# Reading the interface between a minibinder and a TerB family protein

The target, a TerB family tellurite resistance protein from Fulvivirga: MNIFPSHLTADEKETLFNMPIYVTLLIAGADNKIDDSEISTAIELARLSKTFSRQELTDYYNIASEDFAEKLQSVMEDLPQTNESRAKYLVGELEKLNDILPRLDRRFAIDFYESAKALAKKIAKSSGGILGYWAIGYEESQLIGLDMIDDPSEY

The starting binder, with 69 residues in three helices: MSEEEEEELERLINRLVRAVMAAADFFFDPALNEAERRGNVDYEEIREKYERSFNEEEIRRILREILGR

The predicted pose of the binder on its target:
Amino acid sequence: MNIFPSHLTADEKETLFNMPIYVTLLIAGADNKIDDSEISTAIELARLSKTFSRQELTDYYNIASEDFAEKLQSVMEDLPQTNESRAKYLVGELEKLNDILPRLDRRFAIDFYESAKALAKKIAKSSGGILGYWAIGYEESQLIGLDMIDDPSEY
Amino acid sequence: MSEEEEEELERLINRLVRAVMAAADFFFDPALNEAERRGNVDYEEIREKYERSFNEEEIRRILREILGR
Repeated sequence: MNIFPSHLTADEKETLFNMPIYVTLLIAGADNKIDDSEISTAIELARLSKTFSRQELTDYYNIASEDFAEKLQSVMEDLPQTNESRAKYLVGELEKLNDILPRLDRRFAIDFYESAKALAKKIAKSSGGILGYWAIGYEESQLIGLDMIDDPSEY
Repeated sequence: MSEEEEEELERLINRLVRAVMAAADFFFDPALNEAERRGNVDYEEIREKYERSFNEEEIRRILREILGR
């Protein structure tokens, strides 16, 4: 059973299912130190915890986590050789979601985006805040907010 | 590759491995909670699935081979 509309192409579905890998690699290799005090607020935490109560989003993450090492290898094989190009590639893949999310169920797209931001915060906290591998010009709030993706709540 | 470049590569690999394992935690908790809600919980089966999908040594090998080119 396909959890996405049948009008999505195979490439679009691949981009959707690789979102966690793109976010993980982008945040873990980001050039900016991420300040934990700016990431966590009571309101932000409450919103993040609610996104995981949706069955459709749980089904998505079950599929996205299947064969994760194989998916990771495929994405890594497509990465450019230089750190600057790697960051641009990952941002570019995430930007493709801007042509995809508006065509999905709006509530799912909102929950999807909120979960991606929750993942970004999880990665940032676990990585210890030491940066410098991807030489990107993004500010901390832009990375954590995944600003390269249009907020589906504002369509 | 110089000794300094090898040390930097290992630091990057370690950071990325840590990040991937954190993503595994991000995936695992919701999957377990959903199985508990359905009343069809096989905790060891769910854990084994995630441990197979997020095998740290395999992930480290993949990252080292590609980033070390």

The site was mostly helical. It included hydrophobic target residues such as Tyr61, Phe68, Leu72, Met76 and Leu119, the charged Lys122, and a glycine-rich loop running from Ser127 toward Tyr133. Every structure here was modeled, and every effect on binding was an estimate that no experiment has checked. Each mutant was built on the running best and compared with it, and all swaps were in the binder.

## 1. Leu63Tyr

Leu63, on the binder's third helix, rested against target Met76. With tyrosine there, predicted binding was far weaker, and the binder had no reliable placement. A long, polar-tipped ring may have fitted poorly where leucine had met methionine.

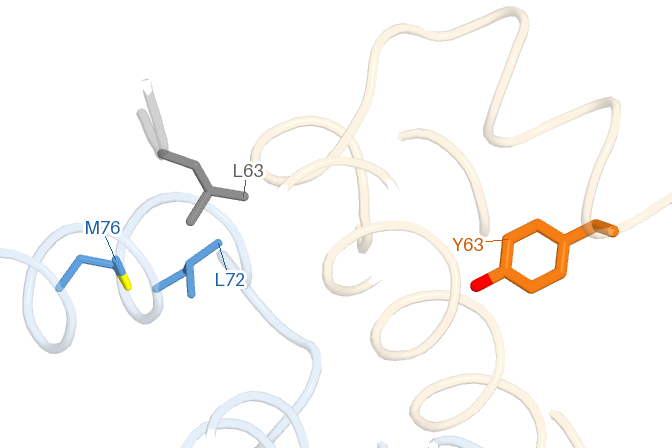
Leu63Tyr is laid onto the earlier pose near target Leu72 and Met76, with the old side chain gray, the new one orange and target residues blue. Each close-up shows one of several predicted models, with close polar atoms joined by dashes; only those that persist from model to model count as bonds in the text.

## 2. Phe26Tyr and Pro30Met

On the first helix, Phe26 lay among target Phe52, Tyr61, Ala118, Leu119 and Lys122, while Pro30 touched Phe52. The mutant was predicted to bind more tightly and became the running best. Tyr26 kept most of those neighbors and hydrogen-bonded to the backbone of target Ser115, while Met30 reached target Leu57 and Tyr61. The new bond, the added hydrophobic contact or removing a proline from a helix could each have helped.

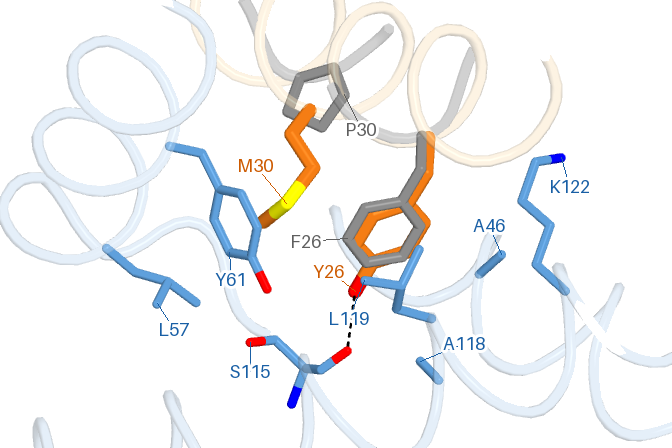
Phe26Tyr and Pro30Met are shown with target Leu57, Tyr61, Ser115, Ala118, Leu119 and Lys122.

## 3. Glu34Tyr and Glu58Arg

Glu34 on the first helix touched target Thr58, and Glu58 on the third touched target Ala69. This pair was computed to be strongly unfavorable. No trustworthy complex emerged, so contacts could not reveal which swap mattered.

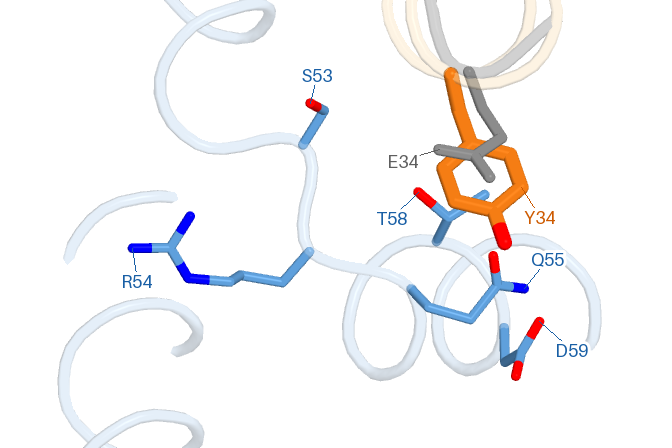
Glu34Tyr is laid onto the earlier pose beside target Arg54, Gln55 and Thr58.

## 4. Tyr26Gln and Phe27Leu

Tyr26 sat against target Tyr61, Ala118, Leu119 and Lys122, and Phe27 against target Pro20, Tyr61, Ser65 and Phe68. The mutant was a much poorer predicted binder, with an uncertain position on the target. Losing both rings probably removed too much hydrophobic surface from the center of the interface.

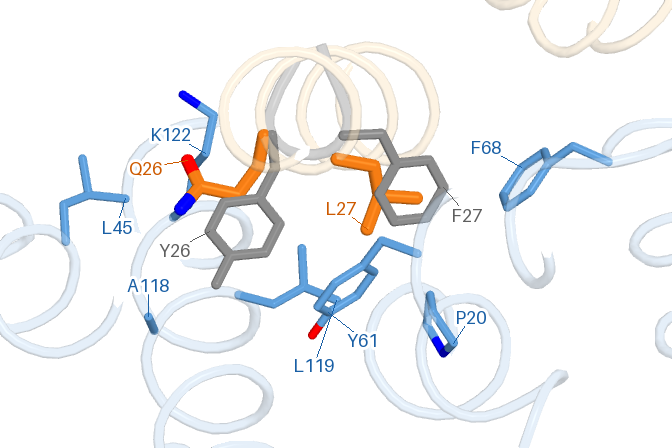
Tyr26Gln and Phe27Leu appear among target Pro20, Tyr61, Phe68, Leu119 and Lys122.

## 5. Asn33Glu

Asn33, on the first helix, only grazed target Ser49. Predicted binding was essentially unchanged, and the swap was not kept. Glu33 found no lasting partner, suggesting that this position contributed little.

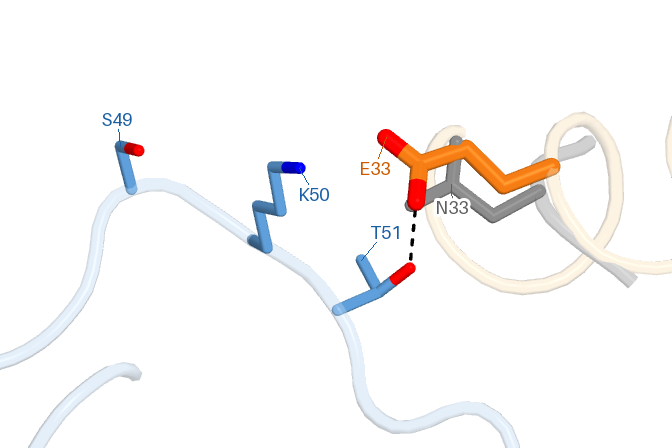
Asn33Glu is shown near target Ser49, Lys50 and Thr51.

## 6. Arg15Lys and Arg37Gly

Both arginines on this stretch of the first helix hydrogen-bonded to target backbone: Arg15 at Ala28, Ser127 and Gly129, and Arg37 at Ser53. The pair was computed to be about neutral and was set aside. Gly37 lost contact, but Lys15 bonded to the backbone of target Ala28, Ala30, Gly128 and Leu131. Either long, positive side chain could apparently serve these backbone carbonyls.

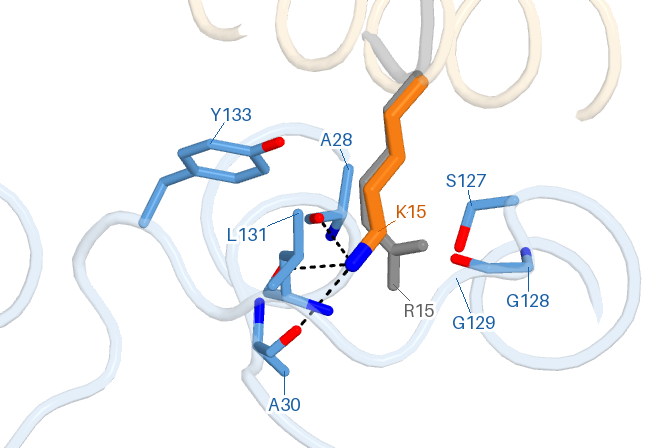
Arg15Lys is shown with target Ala28, Ala30, Ser127, Gly128, Gly129 and Leu131.

## 7. Glu34Lys

Glu34, the neighbor of target Thr58, now changed alone. The mutant was predicted to bind more weakly. Lys34 still touched Thr58, and some contacts appeared elsewhere, so the contacts did not explain the decline. Both mutants that removed this glutamate had fared poorly, hinting that its negative charge was useful.

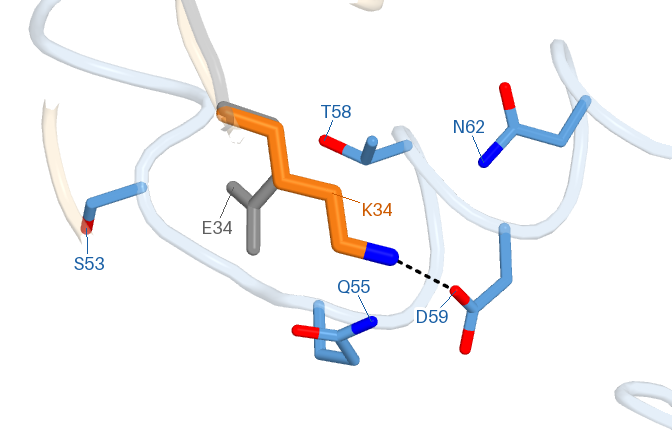
Glu34Lys is drawn near target Gln55, Thr58, Asp59 and Asn62.

## 8. Phe27Leu and Glu36Ala

Phe27 lay against target Pro20, Tyr61, Ser65 and Phe68, whereas Glu36 had no regular partner. The result was a poorer predicted binder. Leu27 kept the same neighbors, but binder Arg38 lost its hydrogen bond to target Gln55. Leucine may have filled the space less fully than a ring, although Ala36 could have contributed. The milder decline than in mutant 4 suggested that Gln26 had done additional harm there.

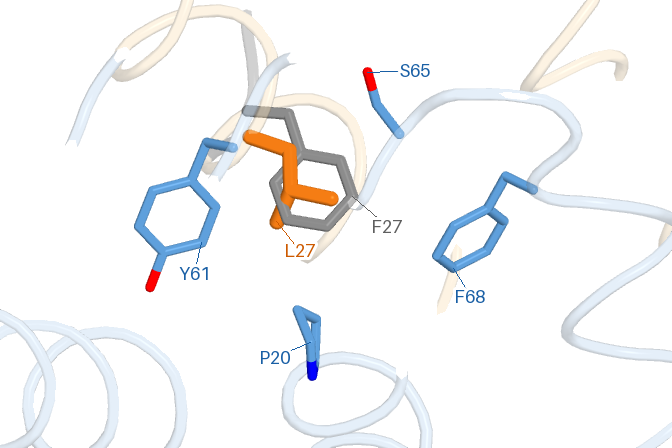
Phe27Leu is shown with target Pro20, Tyr61, Ser65 and Phe68.

## 9. Glu8Arg and Asp25Leu

On the first helix, Glu8 brushed target Tyr133, and Asp25 formed a salt bridge with target Lys122. Together the swaps were computed to be unfavorable. Arg8 made no persistent contact, and Leu25 only skimmed the lysine. The lost charge pair was the likeliest cost, though it was not tested alone.

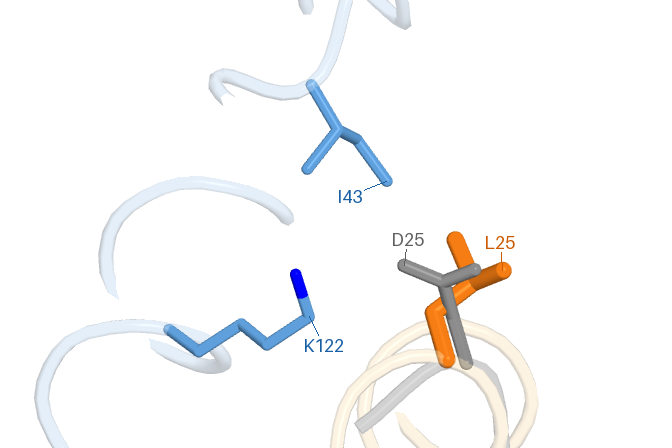
Asp25Leu appears with target Ile43 and Lys122.

## 10. Ile62Phe

Ile62, on the third helix, met target Ala69 and Gln73. Phenylalanine made this a far poorer predicted binder. The ring touched target Leu72 and Gln73, while binder Glu58 left target Ala69 and the distant Arg15 lost its bond to target Ala28. The extra bulk may have shifted the whole binder.

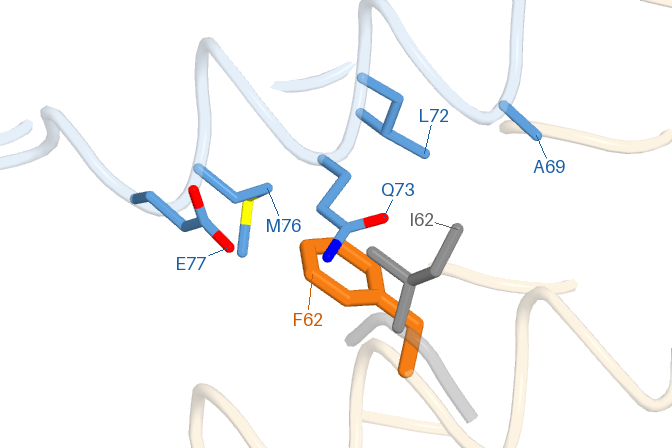
Ile62Phe is drawn against target Ala69, Leu72, Gln73 and Met76.

## 11. Leu12Ser and Ala19Leu

On the first helix, Leu12 leaned on target Tyr133, and Ala19 on target Ile123. The mutant was predicted to bind much more weakly. Ser12 lost touch with the target. Leu19 reached target Ala28, Ile123, Ser126 and Ser127, but third-helix contacts with target Ala69 and Glu77 disappeared. Lost hydrophobic cover at 12, crowding at 19, or both could have been responsible.

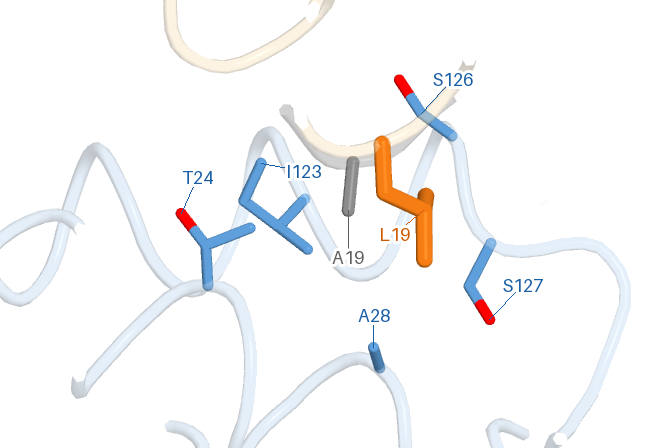
Ala19Leu is shown among target Thr24, Ala28, Ile123, Ser126 and Ser127.

## 12. Ser53Leu

Ser53, on the second helix, made only glancing contact with target Ser65, Phe68 and Ala69. This swap was computed to be favorable, and the mutant became the running best. Leu53 settled against target Ser65 and Glu66. A medium-sized nonpolar side chain probably covered surface that serine was too short to reach.

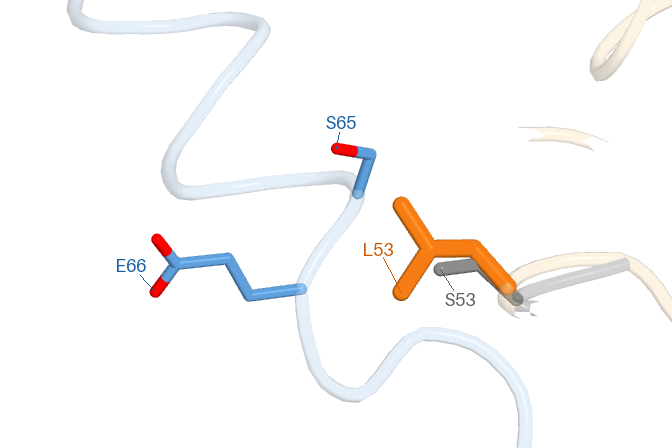
Ser53Leu appears beside target Ser65 and Glu66.

## 13. Arg38Lys and Glu58Arg

Arg38, on the first helix, hydrogen-bonded to target Gln55, while Glu58 now just brushed target Ala69. Predicted binding hardly moved, and neither swap was kept. Lys38 lost the hydrogen bond, while Arg58 formed a salt bridge with target Glu70, so loss and gain may have canceled. Since Arg58 was tolerated here, Tyr34 became the stronger suspect in mutant 3.

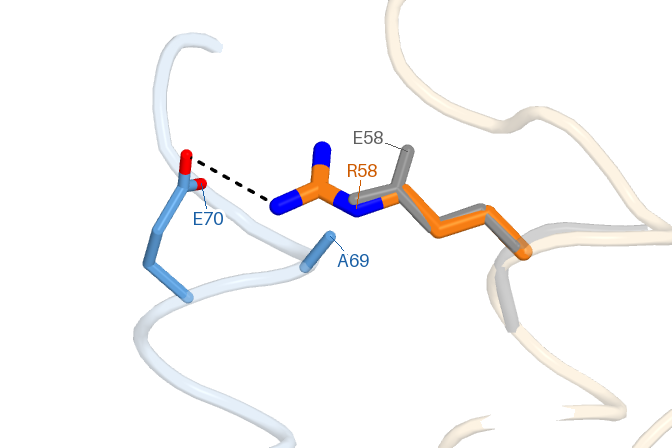
Glu58Arg is shown with target Ala69 and Glu70.

## 14. Arg37Lys and Leu53Phe

Arg37 lightly touched target Gln55, and Leu53 rested on target Ser65 and Glu66. The mutant was predicted to bind more weakly. Phe53 kept leucine's partners, while Lys37 bonded to the backbone of target Ser49 but approached the positive target Arg54. Charge repulsion or an awkward fit for the ring might have explained the decline.

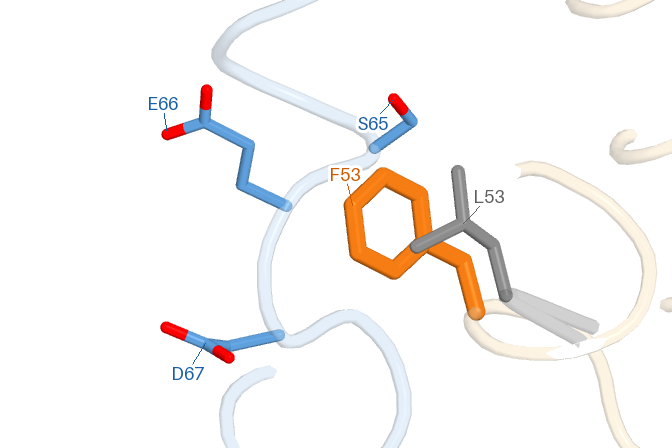
Leu53Phe is drawn beside target Ser65, Glu66 and Asp67.

## 15. Tyr26Phe and Phe54Ile

Tyr26 touched target Leu48, Tyr61, Ala118 and Leu119 and bonded to the Ser115 backbone. Phe54, in a binder loop, met target Ser65 and Phe68. The pair gave a better predicted binder and a new running best.

The restored Phe26 lay against target Tyr61, Ala118, Leu119 and Lys122, so the hydroxyl's bond appeared dispensable. Ile54 kept contact with target Phe68, which binder Ile59 now also reached, although Leu53 loosened from target Ser65. A smaller residue at 54 may have let the hydrophobic groups nest better, but neither swap was isolated.

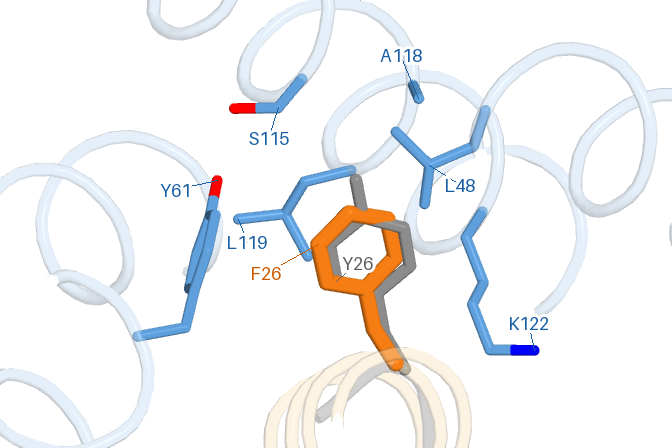
Tyr26Phe is shown among target Leu48, Tyr61, Ser115, Ala118, Leu119 and Lys122.

## 16. Arg15Met and Ala23Lys

Arg15 bonded to the backbone of target Ala28 and Gly128, and Ala23, also on the first helix, skimmed target Thr24, Leu119 and Ile123. Predicted binding became far weaker, and no dependable arrangement was found. Methionine could not donate arginine's side-chain hydrogen bonds, and lysine brought bulk and charge to a largely hydrophobic spot. Either could have been enough.

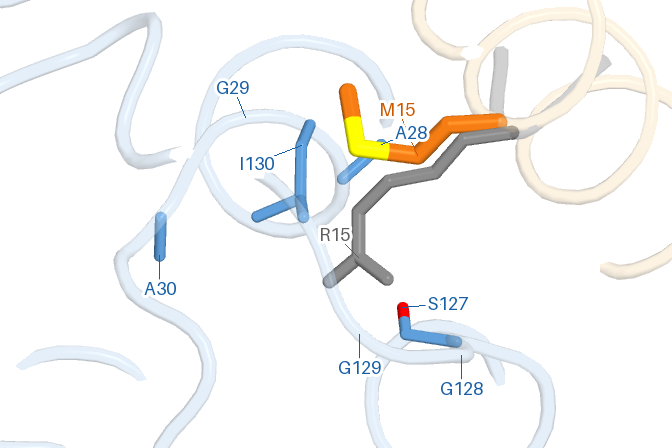
Arg15Met is laid onto the earlier pose near target Ala28, Ser127, Gly128 and Ile130.

## 17. Tyr50Gln and Ile54Leu

Tyr50, on the second helix, hydrogen-bonded to target Asn62, and Ile54 touched target Phe68. The swaps were computed to be highly unfavorable. Neither new residue held onto the target, and binder Ile59 also lost Phe68. Glutamine may have lacked tyrosine's reach, and leucine's different branching may have disturbed the hydrophobic cluster.

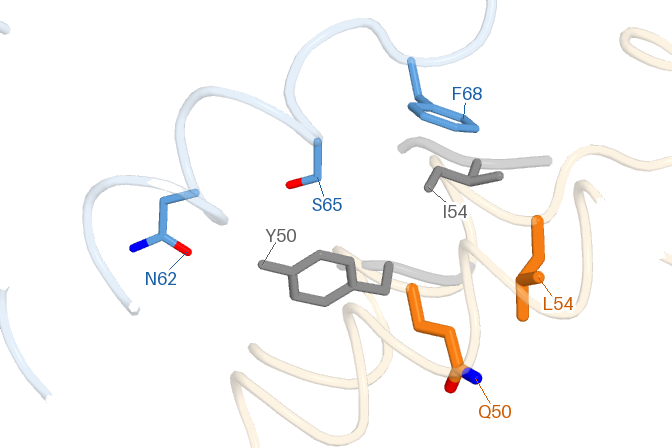
Tyr50Gln and Ile54Leu appear with target Asn62, Ser65 and Phe68.

## 18. Leu12Asp and Leu53Tyr

Leu12 rested on target Tyr133, while Leu53 now only grazed target Ser65 and Phe68. This mutant was a poorer predicted binder. Tyr53 met target Ser65 and Glu66 and made a backbone hydrogen bond with Ala69. However, Asp12 lost Tyr133, and binder Arg15 lost its bond to target Ala28. As in mutant 11, a polar residue at 12 may have loosened this end of the interface, though the ring at 53 was also a suspect.

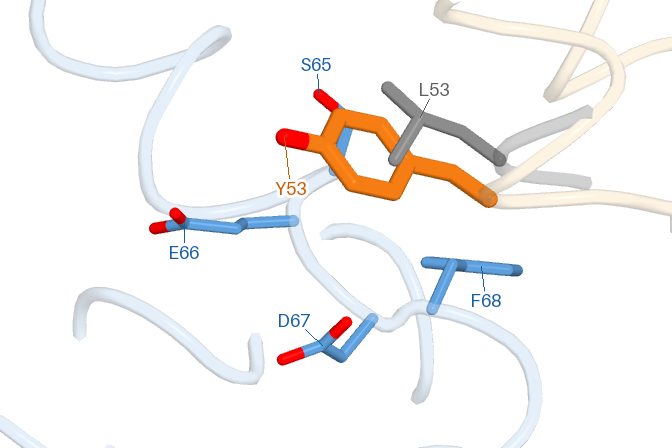
Leu53Tyr is shown beside target Ser65, Glu66, Asp67 and Phe68.

## What the target wanted

The overall best was mutant 15, which carried Pro30Met, Ser53Leu and Phe54Ile, with position 26 back at phenylalanine. It had a confidently modeled interface and was predicted to bind far more tightly than the starting design.

Its sequence: MSEEEEEELERLINRLVRAVMAAADFFFDMALNEAERRGNVDYEEIREKYERLINEEEIRRILREILGR

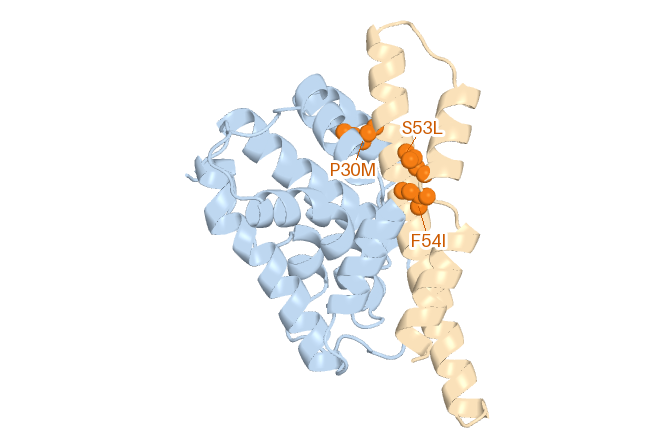
The final complex is shown with the target pale blue, the binder pale orange and the side chains that differ from the start as orange spheres.

The predictions favored an aromatic center, with binder Phe26 against target Tyr61, Ala118 and Leu119, and Phe27 between target Tyr61 and Phe68. Around it they favored nonpolar side chains of moderate size: Met30 on target Leu57, Leu53 near Ser65, Ile54 and Ile59 on Phe68, Ile62 on Ala69, Leu63 on Met76, and Leu12 on Tyr133.

Among the binder's polar groups, they favored arginine or lysine at 15 for the target's backbone carbonyls, aspartate at 25 for target Lys122, glutamate at 34 beside target Thr58, and tyrosine at 50 for target Asn62.

The clearest things to avoid were aromatic rings at binder positions 62 and 63 and lysine at 34. Less certainly, because the swaps came in pairs, the predictions also argued against enlarging Ala19 or Ala23, giving up the rings at 26 and 27, making 12 polar, or placing a ring at 53.